Mutations in a nanobody designed against a DUF1573 domain-containing protein

The target was a DUF1573 domain-containing protein from Bacteroidota: MVSCNTAVDKGKPPAADSGLLSASLVKNPYTASGTDTAIAAQLATLIFKDTTHDFGTIHEDDKVQYDFEFENGGQSPLIISKATGSCGCTVADFPHEPLPPGKNGKITVSFNATNKIGPQNKTVTLTTNTTRGTEMLYITANVLDKNEKK

The starting nanobody, numbered sequentially along its chain, was: QVQLVESGGGLVQAGGSLRLSCAASGLTDSIGAMAWFRRAPGKEREFVAAILLIHGKTYYADSVKGRFTISRDHAKNTVSLQMNSLRPEDTAVYYCAAMDLGSGNILLGEDGYDYWGQGTRVTVSA

Here is the predicted structure of the unmutated complex.
């Protein structure tokens, strides 16, 4: 697609993020020094199998997890420097070593449903040495009282 | 600019084989993956198989693992899907798709793909 700014999107609301962003961490280990202009031209590419997962109906005292599989589809080592959940109930484990080109990895996202009755939508934000700089993962669940039948 | 043209669809008996081809033109260096999706009558389009262009790694939906093989011919910019041991539930329109790495990089979901062919129909009779 050679044209990217069309009027066909004028009826859509802006992104639902009404929160004020604080000064975000704009540095990662590979861009913080300003020494990697050649590396920036050959940044890593993070390709996920999927970026959404629905745990379905679960109970309040359940703990669930899902592995988001990915590959470094670029020509430079992939670095994931941080993984931040949208709440303390959502925790992500990620590879801390550089991932060579063509290698696979996974992000294990855990969700603790304690005190989370009802529909739940949670995110994980990864900070990376890719052109986008960040990648989002999404989980959903419908949480029932621990005594309620599914 | 990027154009994908599928071919090779048709009617086949259960247990038979077909080979689909996707001829690609106008590919840029930002195209990182190509894939096959399918849409059965009355259903949503679903992932079938993908190949990462720089490393050649392949991915398959569970329903087709061991029966379908995706491959690429670099010289012709062609991606193929060899479909063996076909079943009636494989009946669908099959679409070729290409991922632009500048957008969402999602292999298994159609939202990760920016360019699509018109589709080729595969019918598997009982």
């Amino acid at each position: 697609m050679v044209s990217c700014n069309t009027a066909v999107d004028k009826g859509k609301p802006p992104a639902a993020d009404s929160g004020l962003l604080s000064a975000s961490l704009v540095k990662n280990p590979y861009t913080a020094s300003g020494t990697d202009t050649a590396i920036a031209a050959q940044l890593a590419t993070l390709i996920f199998k999927d970026t959404t997962h629905d745990f379905g109906t679960i109970h309040e005292d359940d703990k669930v997890q899902y592995d988001f599989e990915f590959e470094n589809g670029g020509q430079s080592p992939l670095i994931i420097s941080k993984a931040t959940g949208s709440c303390g109930c959502t925790v992500a484990d990620f590879p801390h070593e550089p991932l060579p080109p063509g290698k696979n990895g996974k992000i294990t996202v855990s969700f603790n449903a304690t005190n989370k009755i009802g529909p739940q939508n949670k995110t994980v934000t990864l900070t990376t040495n890719t052109t986008r700089g960040t990648e989002m993962l999404y989980i959903t669940a419908n949480v029932l009282d621990k005594n309620e039948k599914k | 600019q990027v154009q994908l043209v599928e071919s090779g669809g048709g009617l086949v008996q259960a247990g038979g084989s077909l080979r689909l081809s996707c001829a690609a033109s106008g590919l840029t260096d930002s195209i990182g993956a190509m894939a096959w999706f399918r849409r059965a009558p009355g259903k949503e389009r679903e992932f079938v198989a993908a190949i990462l262009l720089i490393h050649g790694k392949t991915y398959y939906a569970d329903s087709v693992k061991g029966r379908f093989t995706i491959s690429r011919d670099h010289a012709k910019n062609t991606v193929s899907l060899q479909m063996n041991s076909l079943r009636p539930e494989d009946t669908a329109v099959y679409y070729c798709a290409a991922m632009d790495l500048g957008s969402g990089n999602i292999l298994l979901g159609e939202d990760g793909y920016d360019y699509w062919g018109q589709g080729t129909r595969v019918t598997v009779s009982a």

All structures and effects on binding were predicted by computation, and none was measured.

The first variant combined N105L and G109Q in CDR3 and was predicted to bind more weakly than the starting baseline. Asn105 had lain against target Ile47 and hydrogen-bonded to the backbone of Leu46 and Phe48, while Gly109 only grazed target Lys49. The variant could not be placed reliably. Leucine lacks asparagine's polar amide, but either mutation could have caused the loss.

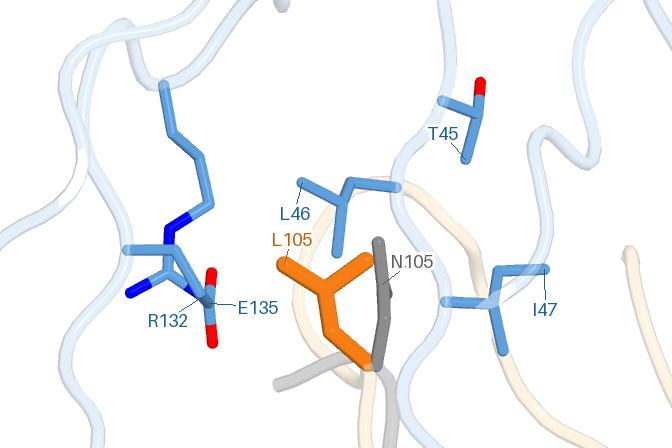
N105L laid onto the baseline pose, with the old side chain gray, the new one orange, and target Thr45, Leu46, Ile47, Arg132 and Glu135 blue. Here and below, any dashes link polar atoms that lie close in one sampled model; some don't hold up in repeat predictions, and the text doesn't count them.

M99E, also in CDR3, was predicted to be harmful. Met99 had rested on target Ile47, and no dependable pose emerged with glutamate. A carboxylate is costly to remove from water and was probably a poor neighbor for this hydrophobic strand residue.

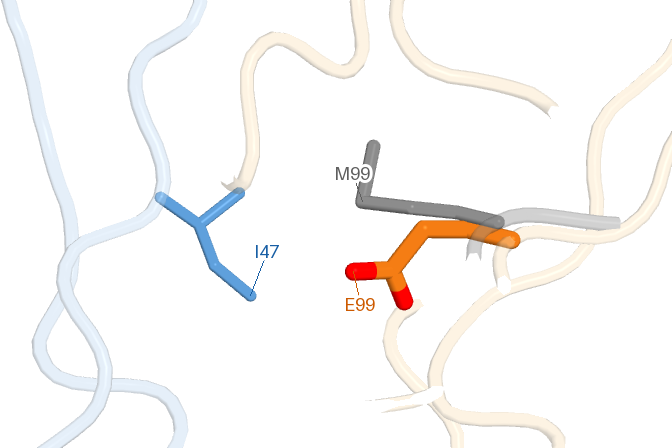
M99E laid onto the baseline pose, beside target Ile47.

L107V in CDR3 was predicted to strengthen binding greatly and became the baseline. Leu107 had packed against target Ile47 and made a main-chain hydrogen bond with Phe48. In a shifted pose, Val107 kept that bond, added another to the backbone of target Lys49 and packed against the lysine instead. Binder Tyr59 lost its hydrogen bond to target Glu71. Valine favors an extended backbone, which may have helped the loop pair with the target chain.

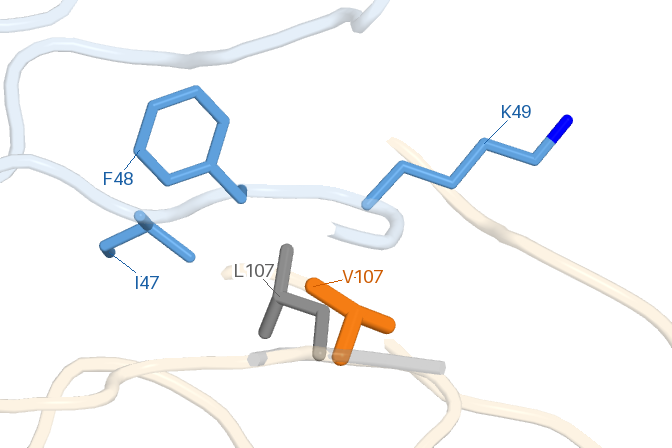
L107V with target Ile47, Phe48 and Lys49.

The V107S variant was predicted to bind much more weakly. Valine's packing on target Lys49 and backbone pairing with Phe48 and Lys49 gave way to an uncertain pose. Serine can make the same main-chain bonds, so the loss suggested that valine's branched, nonpolar side chain helped hold them in place.

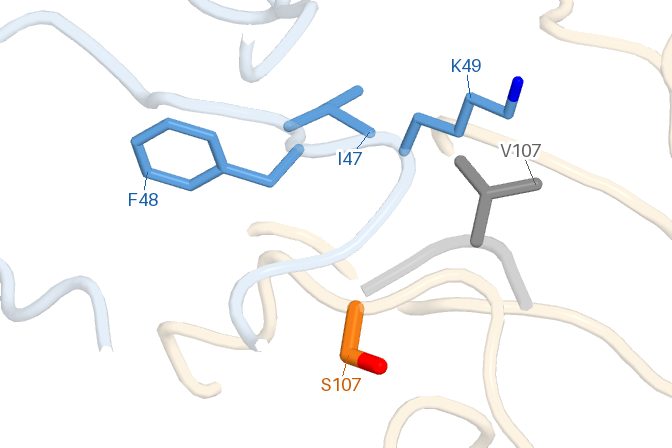
V107S laid onto the baseline pose, with target Ile47, Phe48 and Lys49.

In CDR2, H55Y was predicted to weaken binding greatly. His55 had touched target Gly102 and hydrogen-bonded to its backbone. Tyr55 lay against target Gly73 and Gly102 and bonded to the backbone of Gly74 instead. The pose moved, separating binder Ile54 from target Gly73 and ending the packing of binder Val107 on target Lys49. In this setting, the larger ring seemed to fit only at the expense of other contacts.

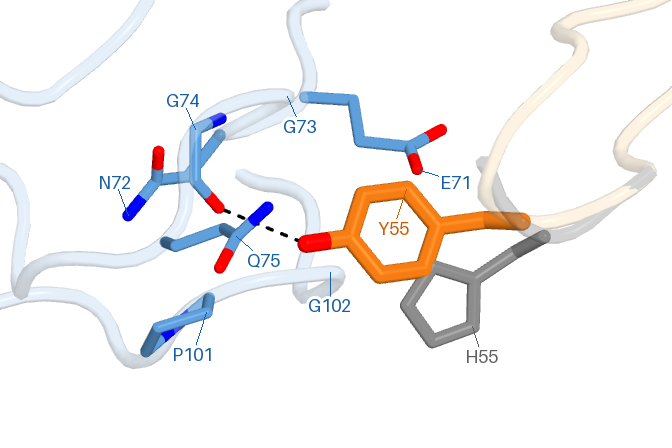
H55Y, with the old binder laid onto the new pose, near target Glu71 to Gln75, Pro101 and Gly102.

The CDR3 mutation I106D was predicted to be very harmful. Ile106 had packed against Thr51 in a target loop, and the aspartate variant found no convincing placement. A short, charged side chain probably could not replace the nonpolar surface that isoleucine offered the threonine.

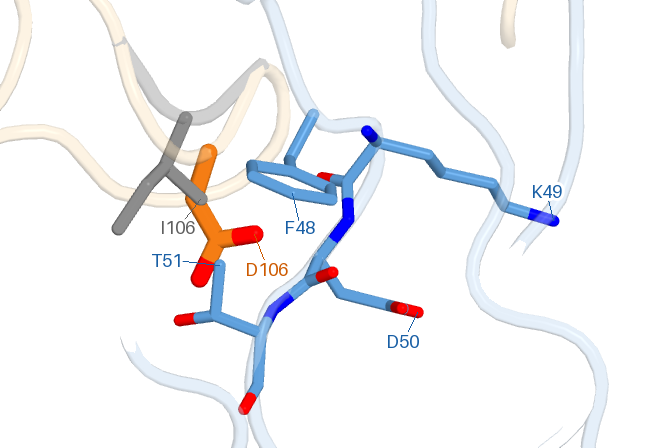
I106D laid onto the baseline pose, with target Phe48, Lys49, Asp50 and Thr51.

Together, L52N in CDR2 and L108P in CDR3 were predicted to weaken binding sharply. Leu52 had contacted target Ile47 and Glu71, while Leu108 packed against target Lys49 and paired with its backbone. The new pose was unreliable. Asparagine offers less hydrophobic surface, and proline restricts the backbone and lacks an amide hydrogen to donate, so either could have contributed.

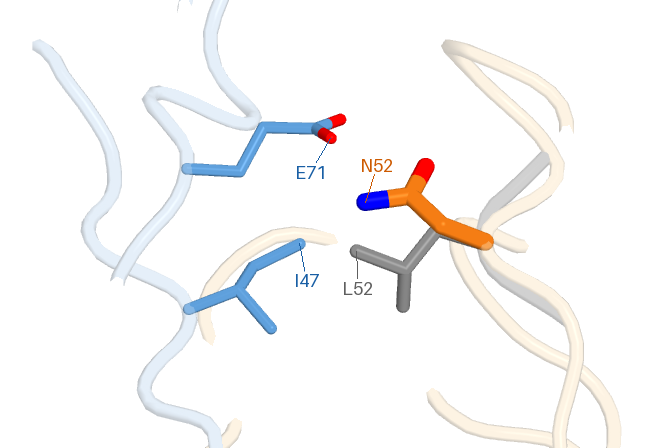
L52N laid onto the baseline pose, with target Ile47 and Glu71.

K57S in CDR2 was predicted to be helpful and joined Val107 in the baseline. Lys57 had only brushed target Glu69, Glu71 and Asn104, whereas Ser57 hydrogen-bonded to Glu71. Binder His55 gained packing on target Gly73 and Pro101 and a bond to the Gly74 backbone, although binder Ile54 and Tyr59 lost their packing on target Gly73 and Lys49, respectively. The short hydroxyl side chain may have let CDR2 settle better than a long, loosely engaged lysine did, despite the nearby negative charges.

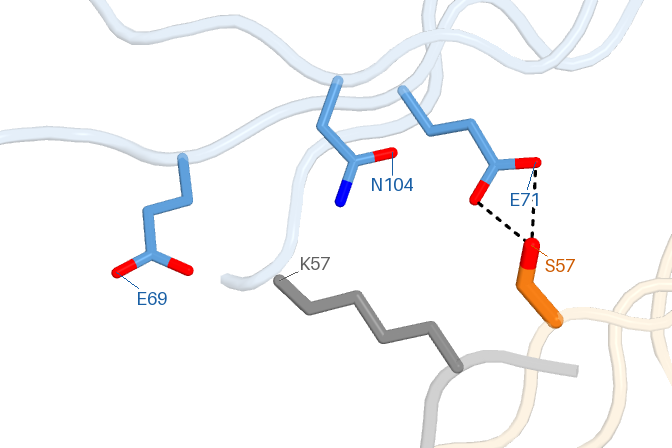
K57S with target Glu69, Glu71 and Asn104.

With H55L, the nanobody was predicted to bind far more weakly. His55 had by now been lying across target Gly73, Pro101 and Gly102 and bonding to the backbone of Gly74 and Gly102. Leucine gave no trustworthy pose. Glycine-rich loops expose their peptide groups, which probably suited a flat, polar ring better than a branched hydrocarbon.

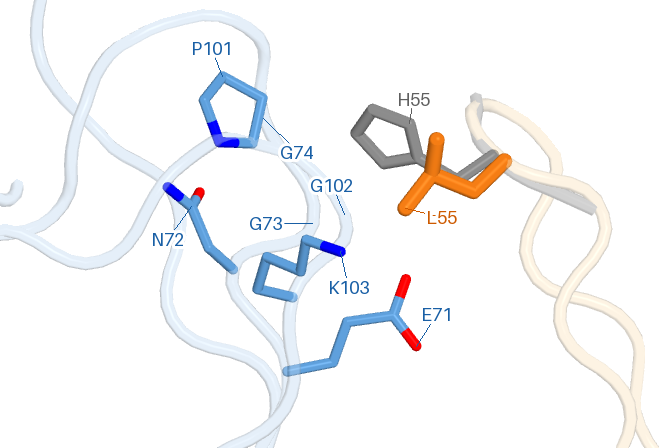
H55L laid onto the baseline pose, near target Glu71 to Gly74 and Pro101 to Lys103.

The CDR2 pair I54V and H55Y was predicted to strengthen binding, and both mutations were carried forward. Ile54 had skimmed target Gly73, Gly74 and Gln75, and Val54 skimmed only Gly73. Tyr55 retained histidine's packing and its bond to target Gly74, but not the bond to Gly102. As the pose shifted, binder Ile106 gained contact with target Asp50, and binder Tyr59 packed against target Lys49 at the cost of a Glu71 hydrogen bond present in the baseline. Tyrosine had fared poorly alongside Ile54 and Lys57, so its effect appeared to depend on its neighbors. The smaller valine may have made room, but it was never tested alone.

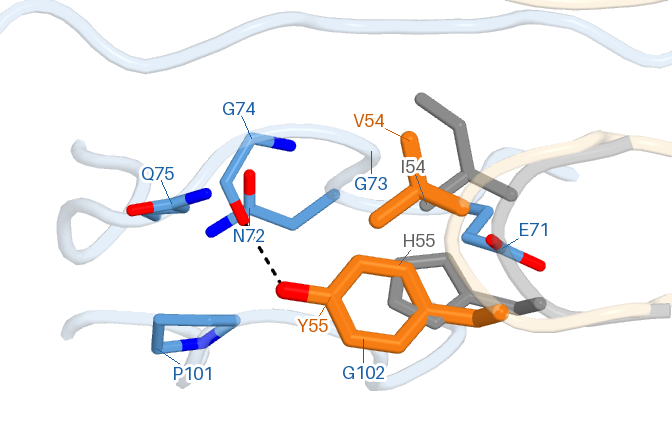
I54V and H55Y with target Glu71 to Gln75, Pro101 and Gly102.

L52N on its own was predicted to be very harmful. Leu52 had rested against target Ile47, and asparagine left the complex poorly defined. This mutation therefore needed no accompanying proline to do damage, probably because it removed hydrophobic cover from the isoleucine. The separate effect of L108P remained unknown.

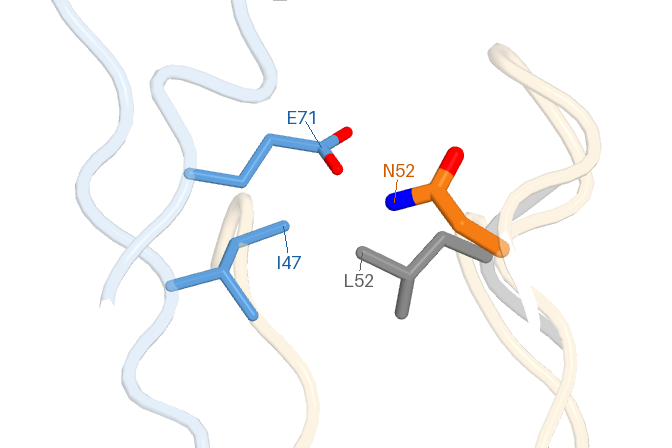
L52N laid onto the baseline pose, beside target Ile47 and Glu71.

Y55Q was predicted to weaken binding greatly. Of tyrosine's contacts with target Gly73, Gly74, Pro101 and Gly102, glutamine kept only the packing on Gly102. The pose changed, and although binder Tyr59 regained its bond to target Glu71, binder Val107 lost both its packing and its backbone bond with target Lys49. A flexible polar side chain was apparently no substitute for a ring.

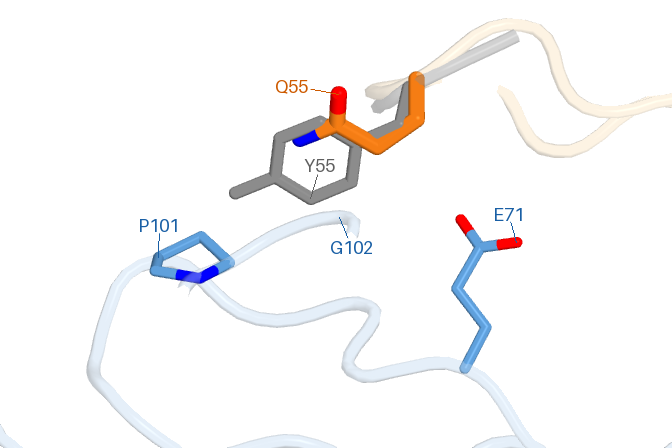
Y55Q, with the old binder laid onto the new pose, near target Glu71, Pro101 and Gly102.

The CDR3 variant G112Q was predicted to bind more tightly and became the baseline. Neither residue made a persistent contact with the target. In the shifted pose, binder Asn105 gained a hydrogen bond to target Glu135, while binder Leu101, Ser103 and Asn105 lost packing on target Thr45, Arg132 and Ile47, respectively. Replacing a flexible glycine may have reshaped the loop, but the contacts did not clearly explain the gain.

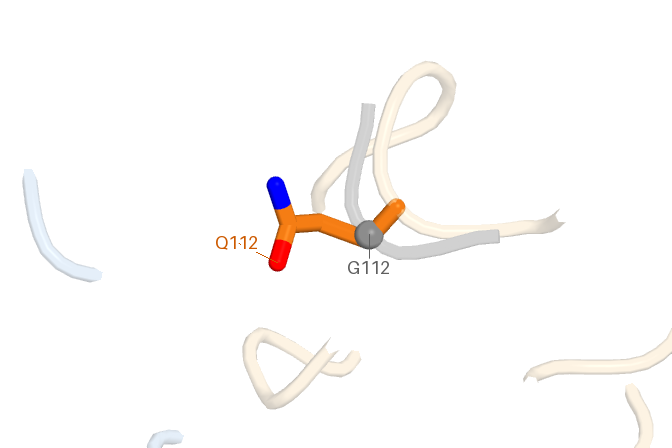
G112Q, with no target residue close enough to be drawn.

N105A was predicted to be harmful. Asn105 had hydrogen-bonded to target Glu135 and to the backbone of Leu46 and Phe48. Ala105 made main-chain bonds with the latter residues but had no polar side chain for the glutamate. The pose moved, and binder Tyr59 regained its bond to target Glu71. The missing amide was a plausible cause, consistent with the earlier variant containing N105L.

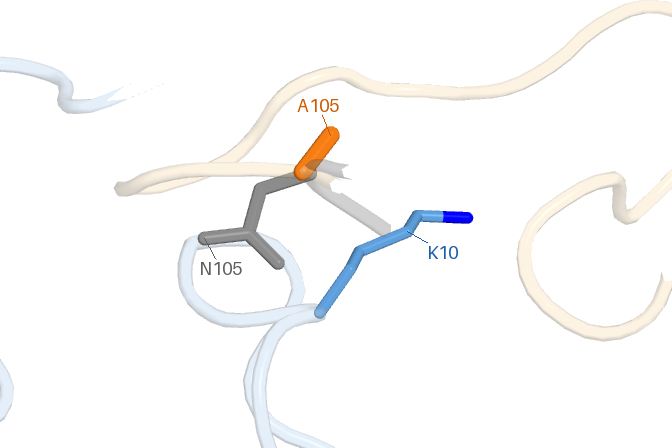
N105A, with the old binder laid onto the new pose and target Lys10 drawn.

The reversion S57K was predicted to be harmless, leaving binding about the same, and the baseline kept serine. The hydrogen bond from Ser57 to target Glu71 was exchanged for packing of Lys57 against target Asn104, which may have compensated. Serine's earlier advantage thus seemed to depend on context, and Lys57 alone was unlikely to explain the first H55Y result.

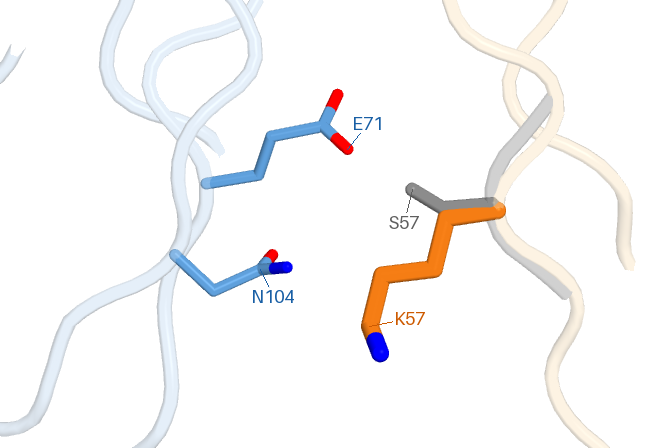
S57K with target Glu71 and Asn104.

The best design carried I54V, H55Y, K57S, L107V and G112Q. It had a confidently modelled interface and was predicted to bind far more tightly than the start. Its sequence was: QVQLVESGGGLVQAGGSLRLSCAASGLTDSIGAMAWFRRAPGKEREFVAAILLVYGSTYYADSVKGRFTISRDHAKNTVSLQMNSLRPEDTAVYYCAAMDLGSGNIVLGEDQYDYWGQGTRVTVSA

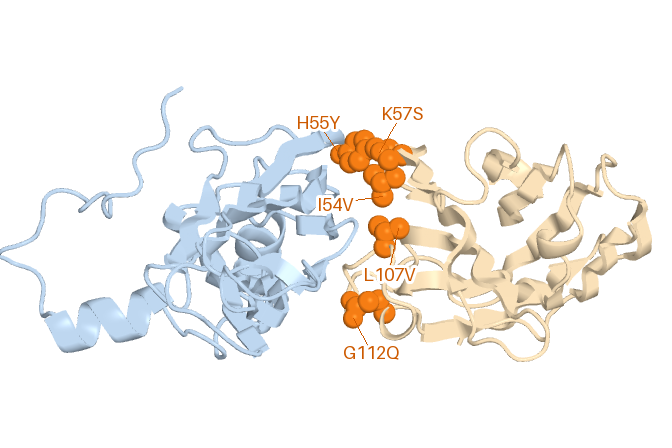
The final complex, with the target pale blue, the binder pale orange and the side chains that differ from the start as orange spheres.

Overall, the predictions favored a binder whose CDR3 backbone paired with target Leu46, Phe48 and Lys49. Along that stretch they preferred asparagine at binder position 105, within reach of target Glu135, and a nonpolar isoleucine at 106 against target Asp50 and Thr51. At 107, compact valine did far better than leucine or serine, and binder Leu108 continued the pairing. Target Ile47 was best met by hydrophobic side chains, with binder Leu52 and Leu101 covering it in the final model.

In CDR2, the predictions favored a ring capable of hydrogen bonding at position 55, facing target Gly73, Gly74, Pro101 and Gly102. Histidine served, as did tyrosine when accompanied by Val54. Position 57 ultimately accepted serine or lysine, and glutamine was preferred to glycine at 112 in CDR3 without steady contact of its own. The changes to avoid were polar or charged replacements at binder positions 52, 99, 106 and 107, loss of the amide at 105, and loss of the ring at 55.